# Nanobody swaps against a Xanthocytophaga nuclear transport factor 2 family protein

Target sequence: MRNIHLTLLFFLCNIFLVFAQNSTFDTKDEIEKEVRSLEMRRFEMMVHKDTKGLSEILGEDLVYIHANGVLEKKSQFLETLDKGKTLYQSIQSEEVGIRVIGDAAVINGVATVRVWTAGQTLDMHLRYTDVYVRRNGKWQLISWQSTRIQP

Starting nanobody, numbered sequentially like the target: QVQLVESGGGLVQAGGSLRLSCAVSGRTLTISFVGWFRQAPGKEREFVAGITWASGKTYVADSAKGRFTISRDNAKNSVYLQMDSLKPEDTALYYCAAQQLFVRDRAGRENWYDYWGQGTQVTVSS

Folding the sequences together gives this model.
Amino acid sequence: MRNIHLTLLFFLCNIFLVFAQNSTFDTKDEIEKEVRSLEMRRFEMMVHKDTKGLSEILGEDLVYIHANGVLEKKSQFLETLDKGKTLYQSIQSEEVGIRVIGDAAVINGVATVRVWTAGQTLDMHLRYTDVYVRRNGKWQLISWQSTRIQP
Amino acid sequence: QVQLVESGGGLVQAGGSLRLSCAVSGRTLTISFVGWFRQAPGKEREFVAGITWASGKTYVADSAKGRFTISRDNAKNSVYLQMDSLKPEDTALYYCAAQQLFVRDRAGRENWYDYWGQGTQVTVSS
């Protein structure tokens, strides 16, 4: 009789723990997939000069730091693309890691970026960090910084 | 946008070898990782091996280590799975698949792959 009550309590407690763990893992995995998809789309939009689409996924507080140290805010970044001052020819990802911390998602990645700027085509092998935040159910990029990987 | 076509499957005796090919076409510059999966009748699809497109880093499942070798030929936009010392339990439908943006810890996670081939049958007889 006592063993039956303890077994039932243990069983109910384990069901609650499993449900809570599954909900946490599913939510984190879903966020990682969503942010991964957003980064893939952002790279495609940059290559195709989709400044309208980019405007929806860039936060108004964006800080975009290029590998040469130039800093652009959202409007400057979009204008640079729109006016053809920078043309992204390809962005080939090699690998990323994604960490979700509350309403922030941090990506560390490696990519090769072929870009035309200032009359030259450059192939840049970059290590980068970027950050997306969720606001009003929507993920937006608020920070990008990259460094060239030197031989 | 990206198409994957497998070839090189067939019937082989135990202890034999096969080389599978995965031809990648379309927007190949958007691909970062190519993996091979297999599915035996009545079983879940499982990761076999994969390779990063740019750097050529390889990932091999424990069941395939020492017997299977993955490689790529970027000039031919192709990935190869060399399968040696084949066993009857290697009998399966083999798929190549690709991740557009490769997440480091997701090589073996089929739901993280964006493109899939139709598969090629490998049958290993006793």
């Amino acid at each position: 009789m006592r063993n039956i009550h303890l077994t039932l309590l243990f069983f109910l407690c384990n069901i609650f723990l499993v449900f809570a763990q599954n909900s946490t893992f599913d939510t984190k995995d879903e966020i990682e997939k969503e942010v991964r998809s957003l980064e893939m789309r952002r790279f495609e939009m940059m290559v195709h000069k989709d400044t309208k689409g980019l405007s929806e996924i860039l936060g108004e507080d964006l800080v975009y730091i290029h590998a040469n140290g130039v800093l652009e805010k959202k409007s400057q970044f979009l204008e640079t693309l729109d006016k053809g001052k920078t043309l992204y020819q390809s962005i080939q990802s090699e690998e990323v890691g994604i960490r979700v911390i509350g309403d922030a998602a941090v990506i560390n990645g490696v990519a090769t970026v072929r870009v035309w700027t200032a009359g030259q085509t450059l192939d840049m092998h970059l290590r980068y960090t970027d950050v997306y935040v969720r606001r009003n159910g929507k993920w937006q990029l608020i920070s990008w910084q990259s460094t060239r990987i030197q031989p | 946008q990206v198409q994957l076509v497998e070839s090189g499957g067939g019937l082989v005796q135990a202890g034999g070898s096969l080389r599978l090919s995965c031809a990648v076409s379309g927007r190949t510059l958007t691909i970062s990782f190519v993996g091979w999966f297999r599915q035996a009748p009545g079983k879940e699809r499982e990761f076999v091996a994969g390779i990063t497109w740019a750097s050529g880093k390889t990932y091999v499942a424990d069941s395939a280590k020492g017997r299977f070798t993955i490689s790529r030929d970027n000039a031919k936009n192709s990935v190869y799975l060399q399968m040696d010392s084949l066993k009857p339990e290697d009998t399966a439908l083999y798929y190549c698949a690709a991740q557009q943006l490769f997440v480091r810890d997701r090589a073996g996670r089929e739901n993280w792959y964006d493109y899939w081939g139709q598969g090629t049958q490998v049958t290993v007889s006793s």

All structures and outcomes here are model predictions, and none has been checked by experiment.

## 1. Ile31Val and Trp112Tyr

Ile31 in CDR1 grazes target Gln92. Trp112 in CDR3 lies against Glu32, Lys33 and Arg36 of a target helix, with a backbone hydrogen bond to Arg36. Grafting both swaps onto the starting nanobody improves its predicted grip, and this mutant becomes the baseline.

Tyr112 keeps those contacts and adds a hydrogen bond to target Glu32, while Val31 makes a backbone hydrogen bond to target Gln92. Tyrosine probably suits this charged surface by pairing a flat ring with a polar tip, though either swap could carry the gain.

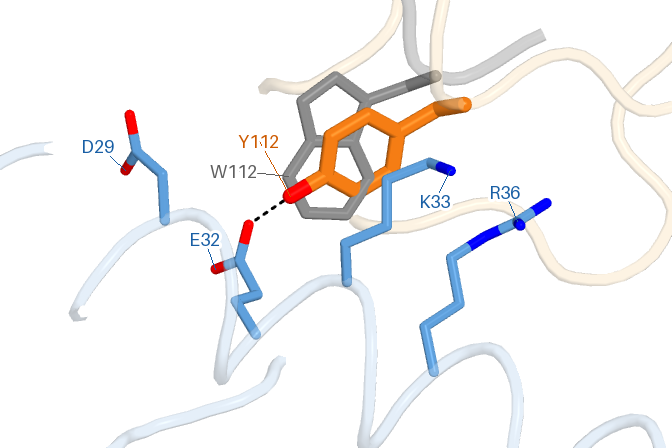
Trp112Tyr beside target Asp29, Glu32, Lys33 and Arg36, with the old side chain gray, the new one orange and target residues blue. In every panel, a dashed line is a polar contact in that particular model; the discussion ignores those that don't recur across predictions.

## 2. Arg106Lys and Tyr112Val

In CDR3, Arg106 forms a salt bridge with target Glu32, and Tyr112 spans the helix beside it. With both swaps, predicted affinity is much worse.

Lys106 preserves the bridge, but Val112 reaches only target Arg36, and binder Asn111 loses hold of target Lys33. Valine seems too short to cover the helix.

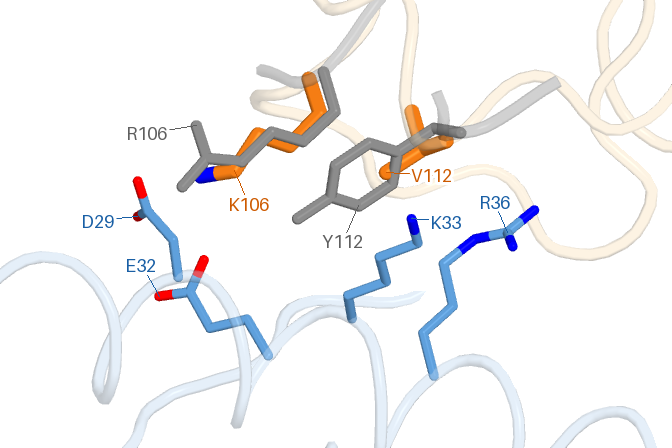
Tyr112Val and Arg106Lys with target Asp29, Glu32, Lys33 and Arg36.

## 3. Leu29Phe and Tyr112Arg

Leu29 in CDR1 has a backbone hydrogen bond to target Gln92, and Tyr112 covers target Glu32, Lys33 and Arg36. The mutant is predicted to bind far less tightly than the baseline.

Phe29 loses its hydrogen bond. Arg112 gains a salt bridge to target Glu32 and a hydrogen bond to the target Asp29 backbone, but puts positive charge near target Arg36. Repulsion and the missing ring may outweigh these new bonds.

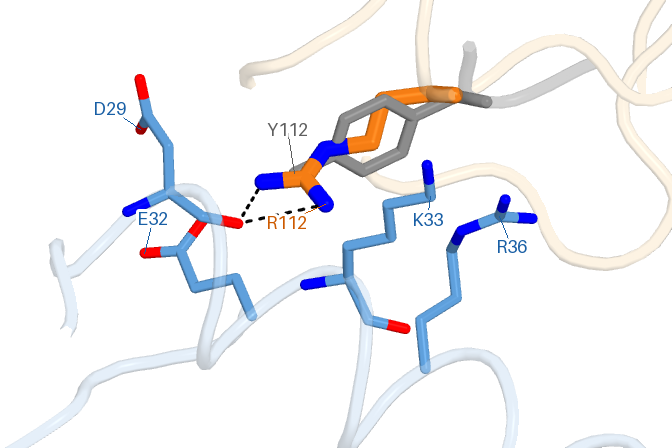
Tyr112Arg with target Asp29, Glu32, Lys33 and Arg36.

## 4. Leu29Pro and Asn111Asp

Leu29 bonds to target Gln92, while Asn111 in CDR3 touches target Lys33 and makes a backbone hydrogen bond with it. Grafting this pair onto the baseline improves its modelled grip, and both swaps are carried forward.

Pro29 rests against target Glu44, which loses its salt bridge to binder Arg27. Binder Thr30 and Ser32 now hydrogen-bond to the backbone of target Ile91 and Ser93, so proline may settle CDR1 along that strand. Asp111 forms a salt bridge with target Lys33, despite sitting near the negative target Asp29. The two contributions cannot be separated.

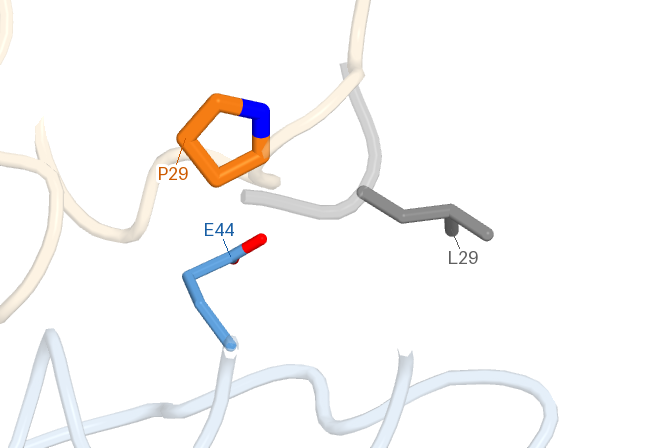
Leu29Pro near target Glu44, with the old binder superimposed on the new pose.

## 5. Arg106Lys and Tyr112His

Arg106 and Tyr112 both engage target Glu32, through a salt bridge and a hydrogen bond respectively. Computed affinity for the target worsens with these swaps.

Lys106 again keeps the bridge. His112, like valine, holds only target Arg36, which suggests that a small ring cannot span the helix. A cost from the lysine remains possible.

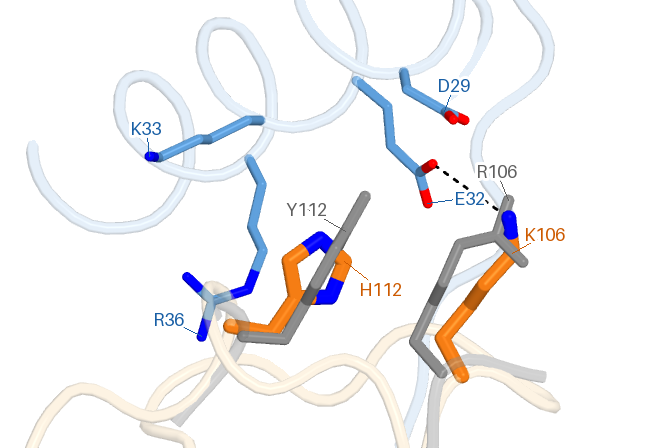
Tyr112His and Arg106Lys with target Asp29, Glu32, Lys33 and Arg36.

## 6. Gln100Tyr and Leu101Val

In CDR3, Gln100 leans on target Met40, and Leu101 nestles among target Arg36, Glu39, Met40 and Val96. The modelled complex is less tight than the baseline's.

Tyr100 extends to target Glu44, but Val101 no longer reaches target Glu39, and binder Thr30 loses its bond to target Ile91. The shorter valine probably underfills the space between helix and strand.

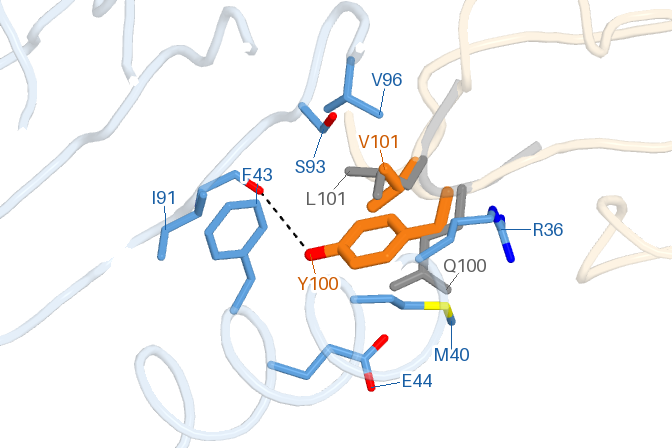
Leu101Val and Gln100Tyr with target Arg36, Glu44, Met40 and Val96.

## 7. Val103Asn and Tyr112Asp

Val103 in CDR3 sits against target Arg36 and Val96, and Tyr112 lies across the adjoining helix. Making both swaps greatly loosens the baseline's predicted grip.

Asn103 only skims the target, and Asp112 retains just the backbone hydrogen bond to target Arg36. Both swaps put small polar groups where nonpolar surface met the target, and that lost packing is the likely cost.

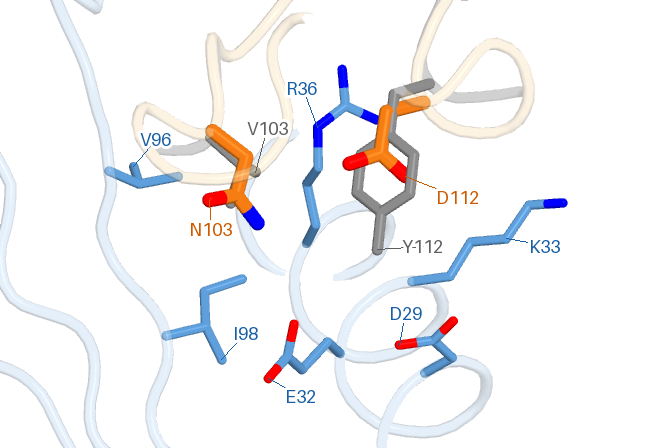
Tyr112Asp and Val103Asn with target Glu32, Lys33, Arg36, Val96 and Ile98.

## 8. Ser55Tyr and Asp114Trp

Ser55 in CDR2 brushes target Glu94, while Asp114 in CDR3 forms a salt bridge with target Arg36. Predicted affinity drops sharply.

The mutant cannot be placed reliably on the target, so its contacts are unknown. Tryptophan cannot make the salt bridge, and either large ring might crowd the interface.

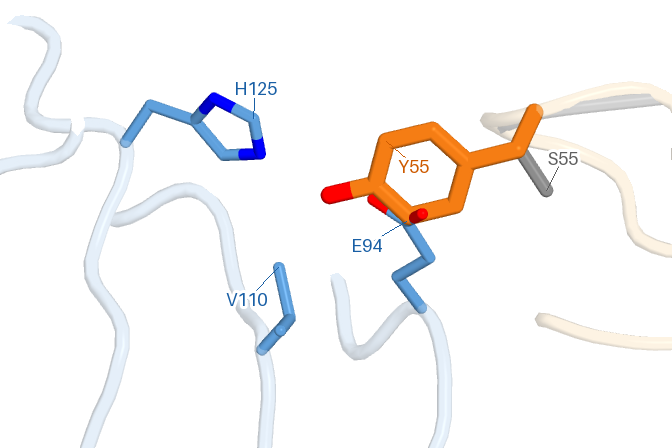
Ser55Tyr superimposed on the earlier design's pose, with target Glu94, Val110 and His125.

## 9. Val31Ile and Ser32Asn

In CDR1, Val31 has a backbone hydrogen bond to target Gln92, and Ser32 hydrogen-bonds to the target Ser93 backbone. This mutant is expected to bind less tightly than the baseline.

Ile31 keeps its bond, which therefore does not require valine. Asn32 touches target Ser93 without bonding to it, so serine's short hydroxyl probably fits the strand better.

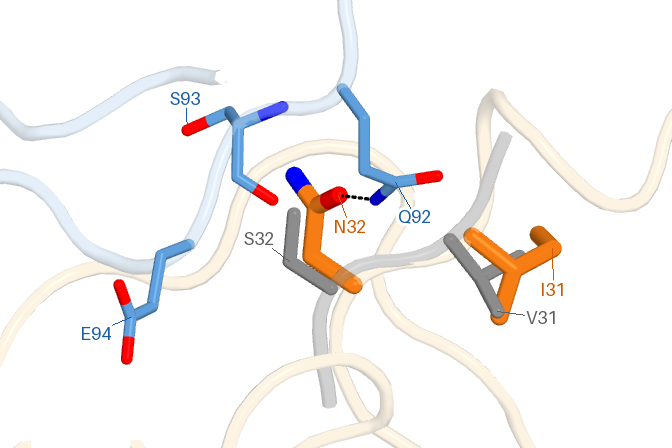
Ser32Asn and Val31Ile with target Gln92, Ser93 and Glu94.

## 10. Leu101Asp and Asp111Trp

Leu101 fills the site around target Met40 and Val96, and Asp111 pairs with target Lys33. Grafting these swaps onto the baseline greatly weakens its computed grip.

No dependable binding pose emerges. Asp101 would bring a negative charge into a partly nonpolar site near target Glu39, and Trp111 would remove a salt bridge. Either could be responsible.

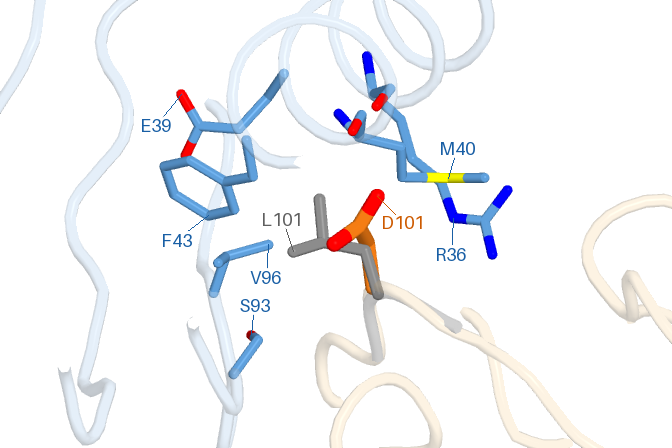
Leu101Asp superimposed on the earlier design's pose, with target Arg36, Glu39, Met40 and Val96.

## 11. Phe102Tyr and Tyr112Asp

Phe102 in CDR3 lies against target Glu95 and bonds backbone to backbone with target Val96, while Tyr112 covers the helix. With this pair, modelled affinity is much worse.

Tyr102 keeps phenylalanine's contacts. Asp112 now forms a salt bridge with target Arg36 but leaves target Glu32 and Lys33, and binder Pro29, Thr30 and Ala54 also lose contacts. A charge pair appears to be a poor substitute for the ring at 112.

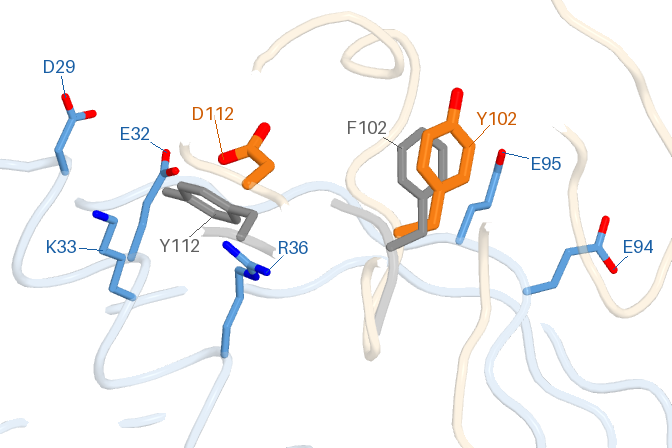
Tyr112Asp and Phe102Tyr with target Glu32, Lys33, Arg36 and Glu95.

## 12. Phe102Ser and Asp111Asn

Phe102 rests on target Glu95, and Asp111 bridges to target Lys33. The mutant is predicted to bind less tightly than the baseline.

Ser102 keeps the backbone bond to target Val96 but loses contact with Glu95. Asn111 trades the salt bridge for a backbone hydrogen bond. The smaller side chain and the lost charge may both contribute.

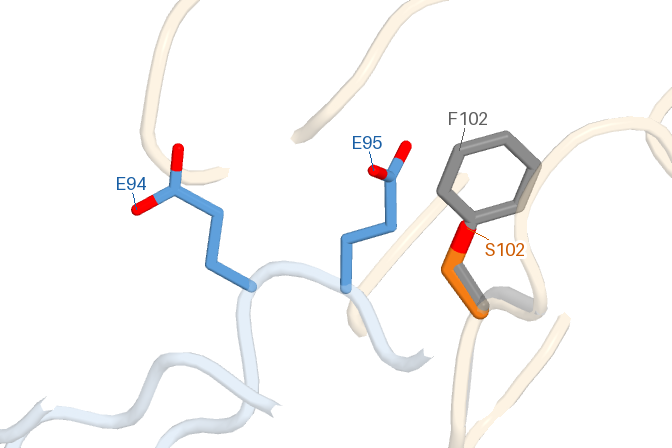
Phe102Ser with target Glu94 and Glu95.

## 13. Pro29Thr and Asp111Arg

Pro29 touches target Glu44, and Asp111 sits between target Asp29 and Lys33. Adding both swaps to the baseline loosens its expected grip considerably.

The modelled placement is too uncertain to give contacts. Arg111 could attract target Asp29 but would face the positive Lys33, and removing proline may unsettle CDR1.

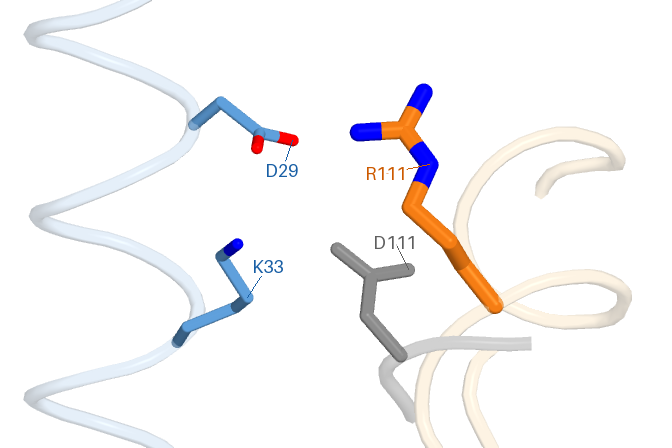
Asp111Arg superimposed on the earlier design's pose, with target Asp29 and Lys33.

## 14. Leu101Ala and Phe102Lys

Leu101 reaches from the target helix across to Val96, and Phe102 lies along target Glu95. Predicted affinity for the target declines.

Lys102 gains a salt bridge to target Glu95, but Ala101 loses target Glu39 and Val96, and binder Val103 also leaves Val96. As with valine, a shorter residue at 101 probably leaves a gap, and the new bridge evidently does not compensate.

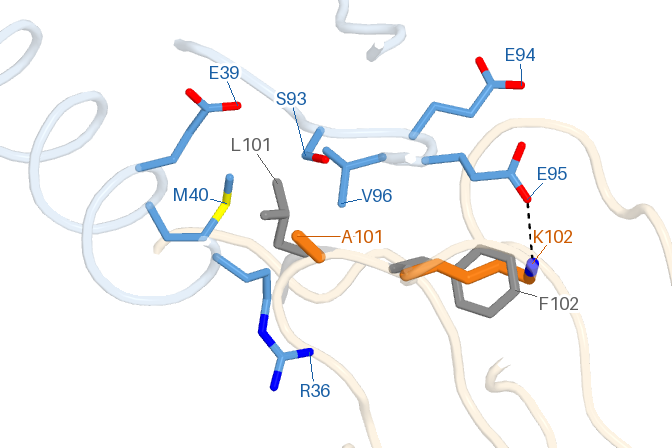
Leu101Ala and Phe102Lys with target Arg36, Glu39, Met40, Glu95 and Val96.

## 15. Val31Leu and Leu101Glu

Val31 bonds to target Gln92, and Leu101 sits among target Arg36, Glu39, Met40 and Val96. The computed complex is far less tight than the baseline's.

Leu31 loses its hydrogen bond. Glu101 keeps all of leucine's contacts and adds target Ser93, but places its charge near target Glu39. Filling the site seems insufficient when the side chain is acidic, though the CDR1 swap may share the cost.

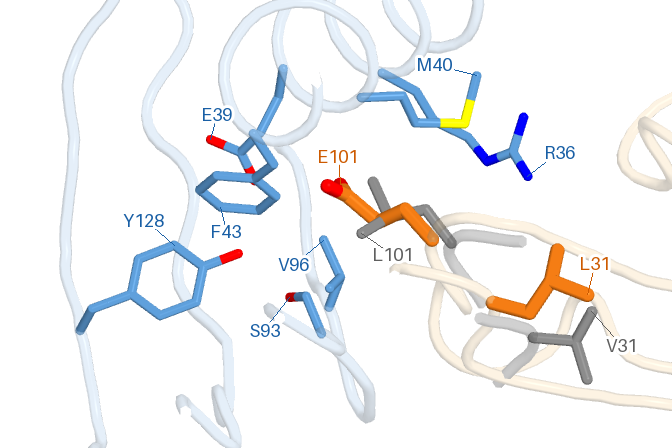
Leu101Glu and Val31Leu with target Arg36, Glu39, Met40, Ser93 and Val96.

## 16. Phe102Ser and Val103Leu

Phe102 contacts target Glu95 and Val96, and Val103 fits against target Arg36 and Val96. Grafting the pair onto the baseline markedly loosens its predicted grip.

Ser102 keeps its contacts this time, and Leu103 adds target Glu32 and Ile98. However, binder Leu101 loses its packing against target Arg36, and binder Arg104 loses its salt bridge to target Glu95. The larger leucine may push its neighbours out of place.

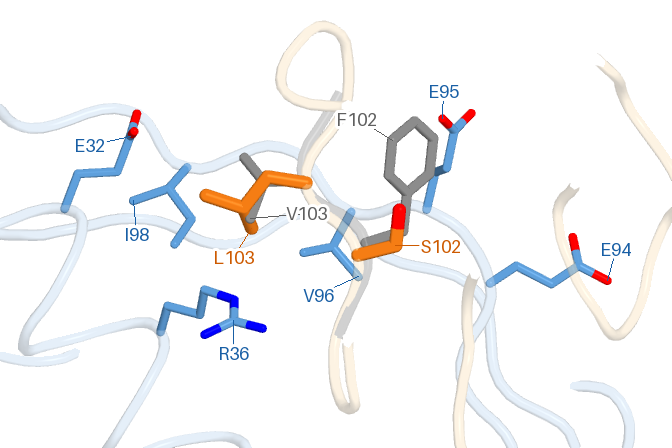
Val103Leu and Phe102Ser with target Glu32, Arg36, Glu95, Val96 and Ile98.

## 17. Phe102Lys and Asp114Pro

Phe102 lies against target Glu95, and Asp114 pairs with target Arg36. Modelled affinity worsens with these swaps.

Lys102 again bridges to target Glu95, while Pro114 hardly reaches target Arg36, which now hydrogen-bonds to binder Gln99. Binder Pro29, Thr30 and Ala54 lose contacts too. The missing bridge at 114 is a plausible cause, although lysine's own effect is never isolated.

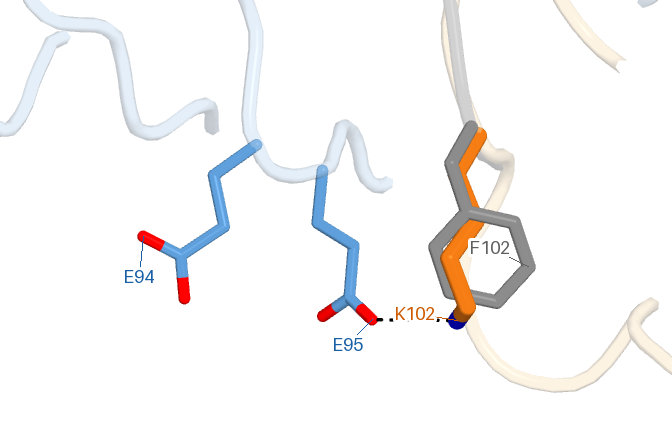
Phe102Lys with target Glu94 and Glu95.

## What this target wants from a binder

The best design is mutant 4, which carries Leu29Pro, Ile31Val, Asn111Asp and Trp112Tyr. It is predicted to bind far better than the starting nanobody, with a confidently modelled interface.

Final sequence: QVQLVESGGGLVQAGGSLRLSCAVSGRTPTVSFVGWFRQAPGKEREFVAGITWASGKTYVADSAKGRFTISRDNAKNSVYLQMDSLKPEDTALYYCAAQQLFVRDRAGREDYYDYWGQGTQVTVSS

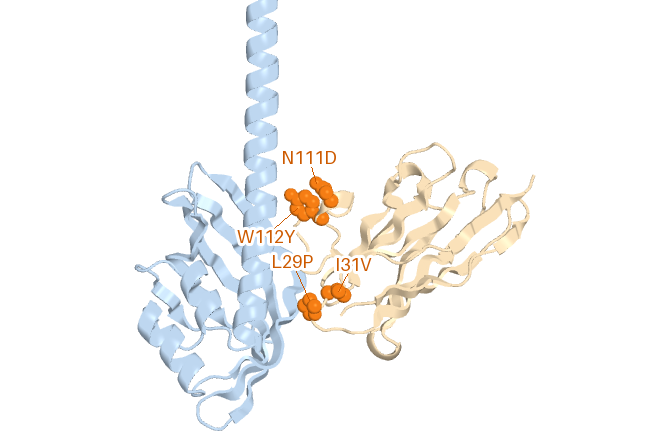
The final complex, with the target pale blue, the binder pale orange and side chains that differ from the start as orange spheres.

The predictions favor a CDR3 that holds both the target's charged helix and the neighbouring strand. Binder position 112 does best with a large aromatic residue, tyrosine in the best design, across target Glu32, Lys33 and Arg36. Position 101 favors leucine against target Met40 and Val96, and 103 a compact valine. Phe102 and Arg104 bond to the target Val96 backbone and lie against Glu95.

Around this core, the favored design pairs charges: binder Arg104 with target Glu95, Arg106 with Glu32, Arg109 with Asp29, Asp111 with Lys33, and Asp114 with Arg36. In CDR1, Pro29 accompanies hydrogen bonds from Thr30, Val31 and Ser32 to the target strand from Ile91 to Ser93.

The predictions argue against small or charged residues at 112, short or acidic ones at 101, polar or larger ones at 103, and removing the acids at 111 and 114. New salt bridges do not appear to repay lost packing. Because every mutant combines two swaps, each single-position preference remains an inference.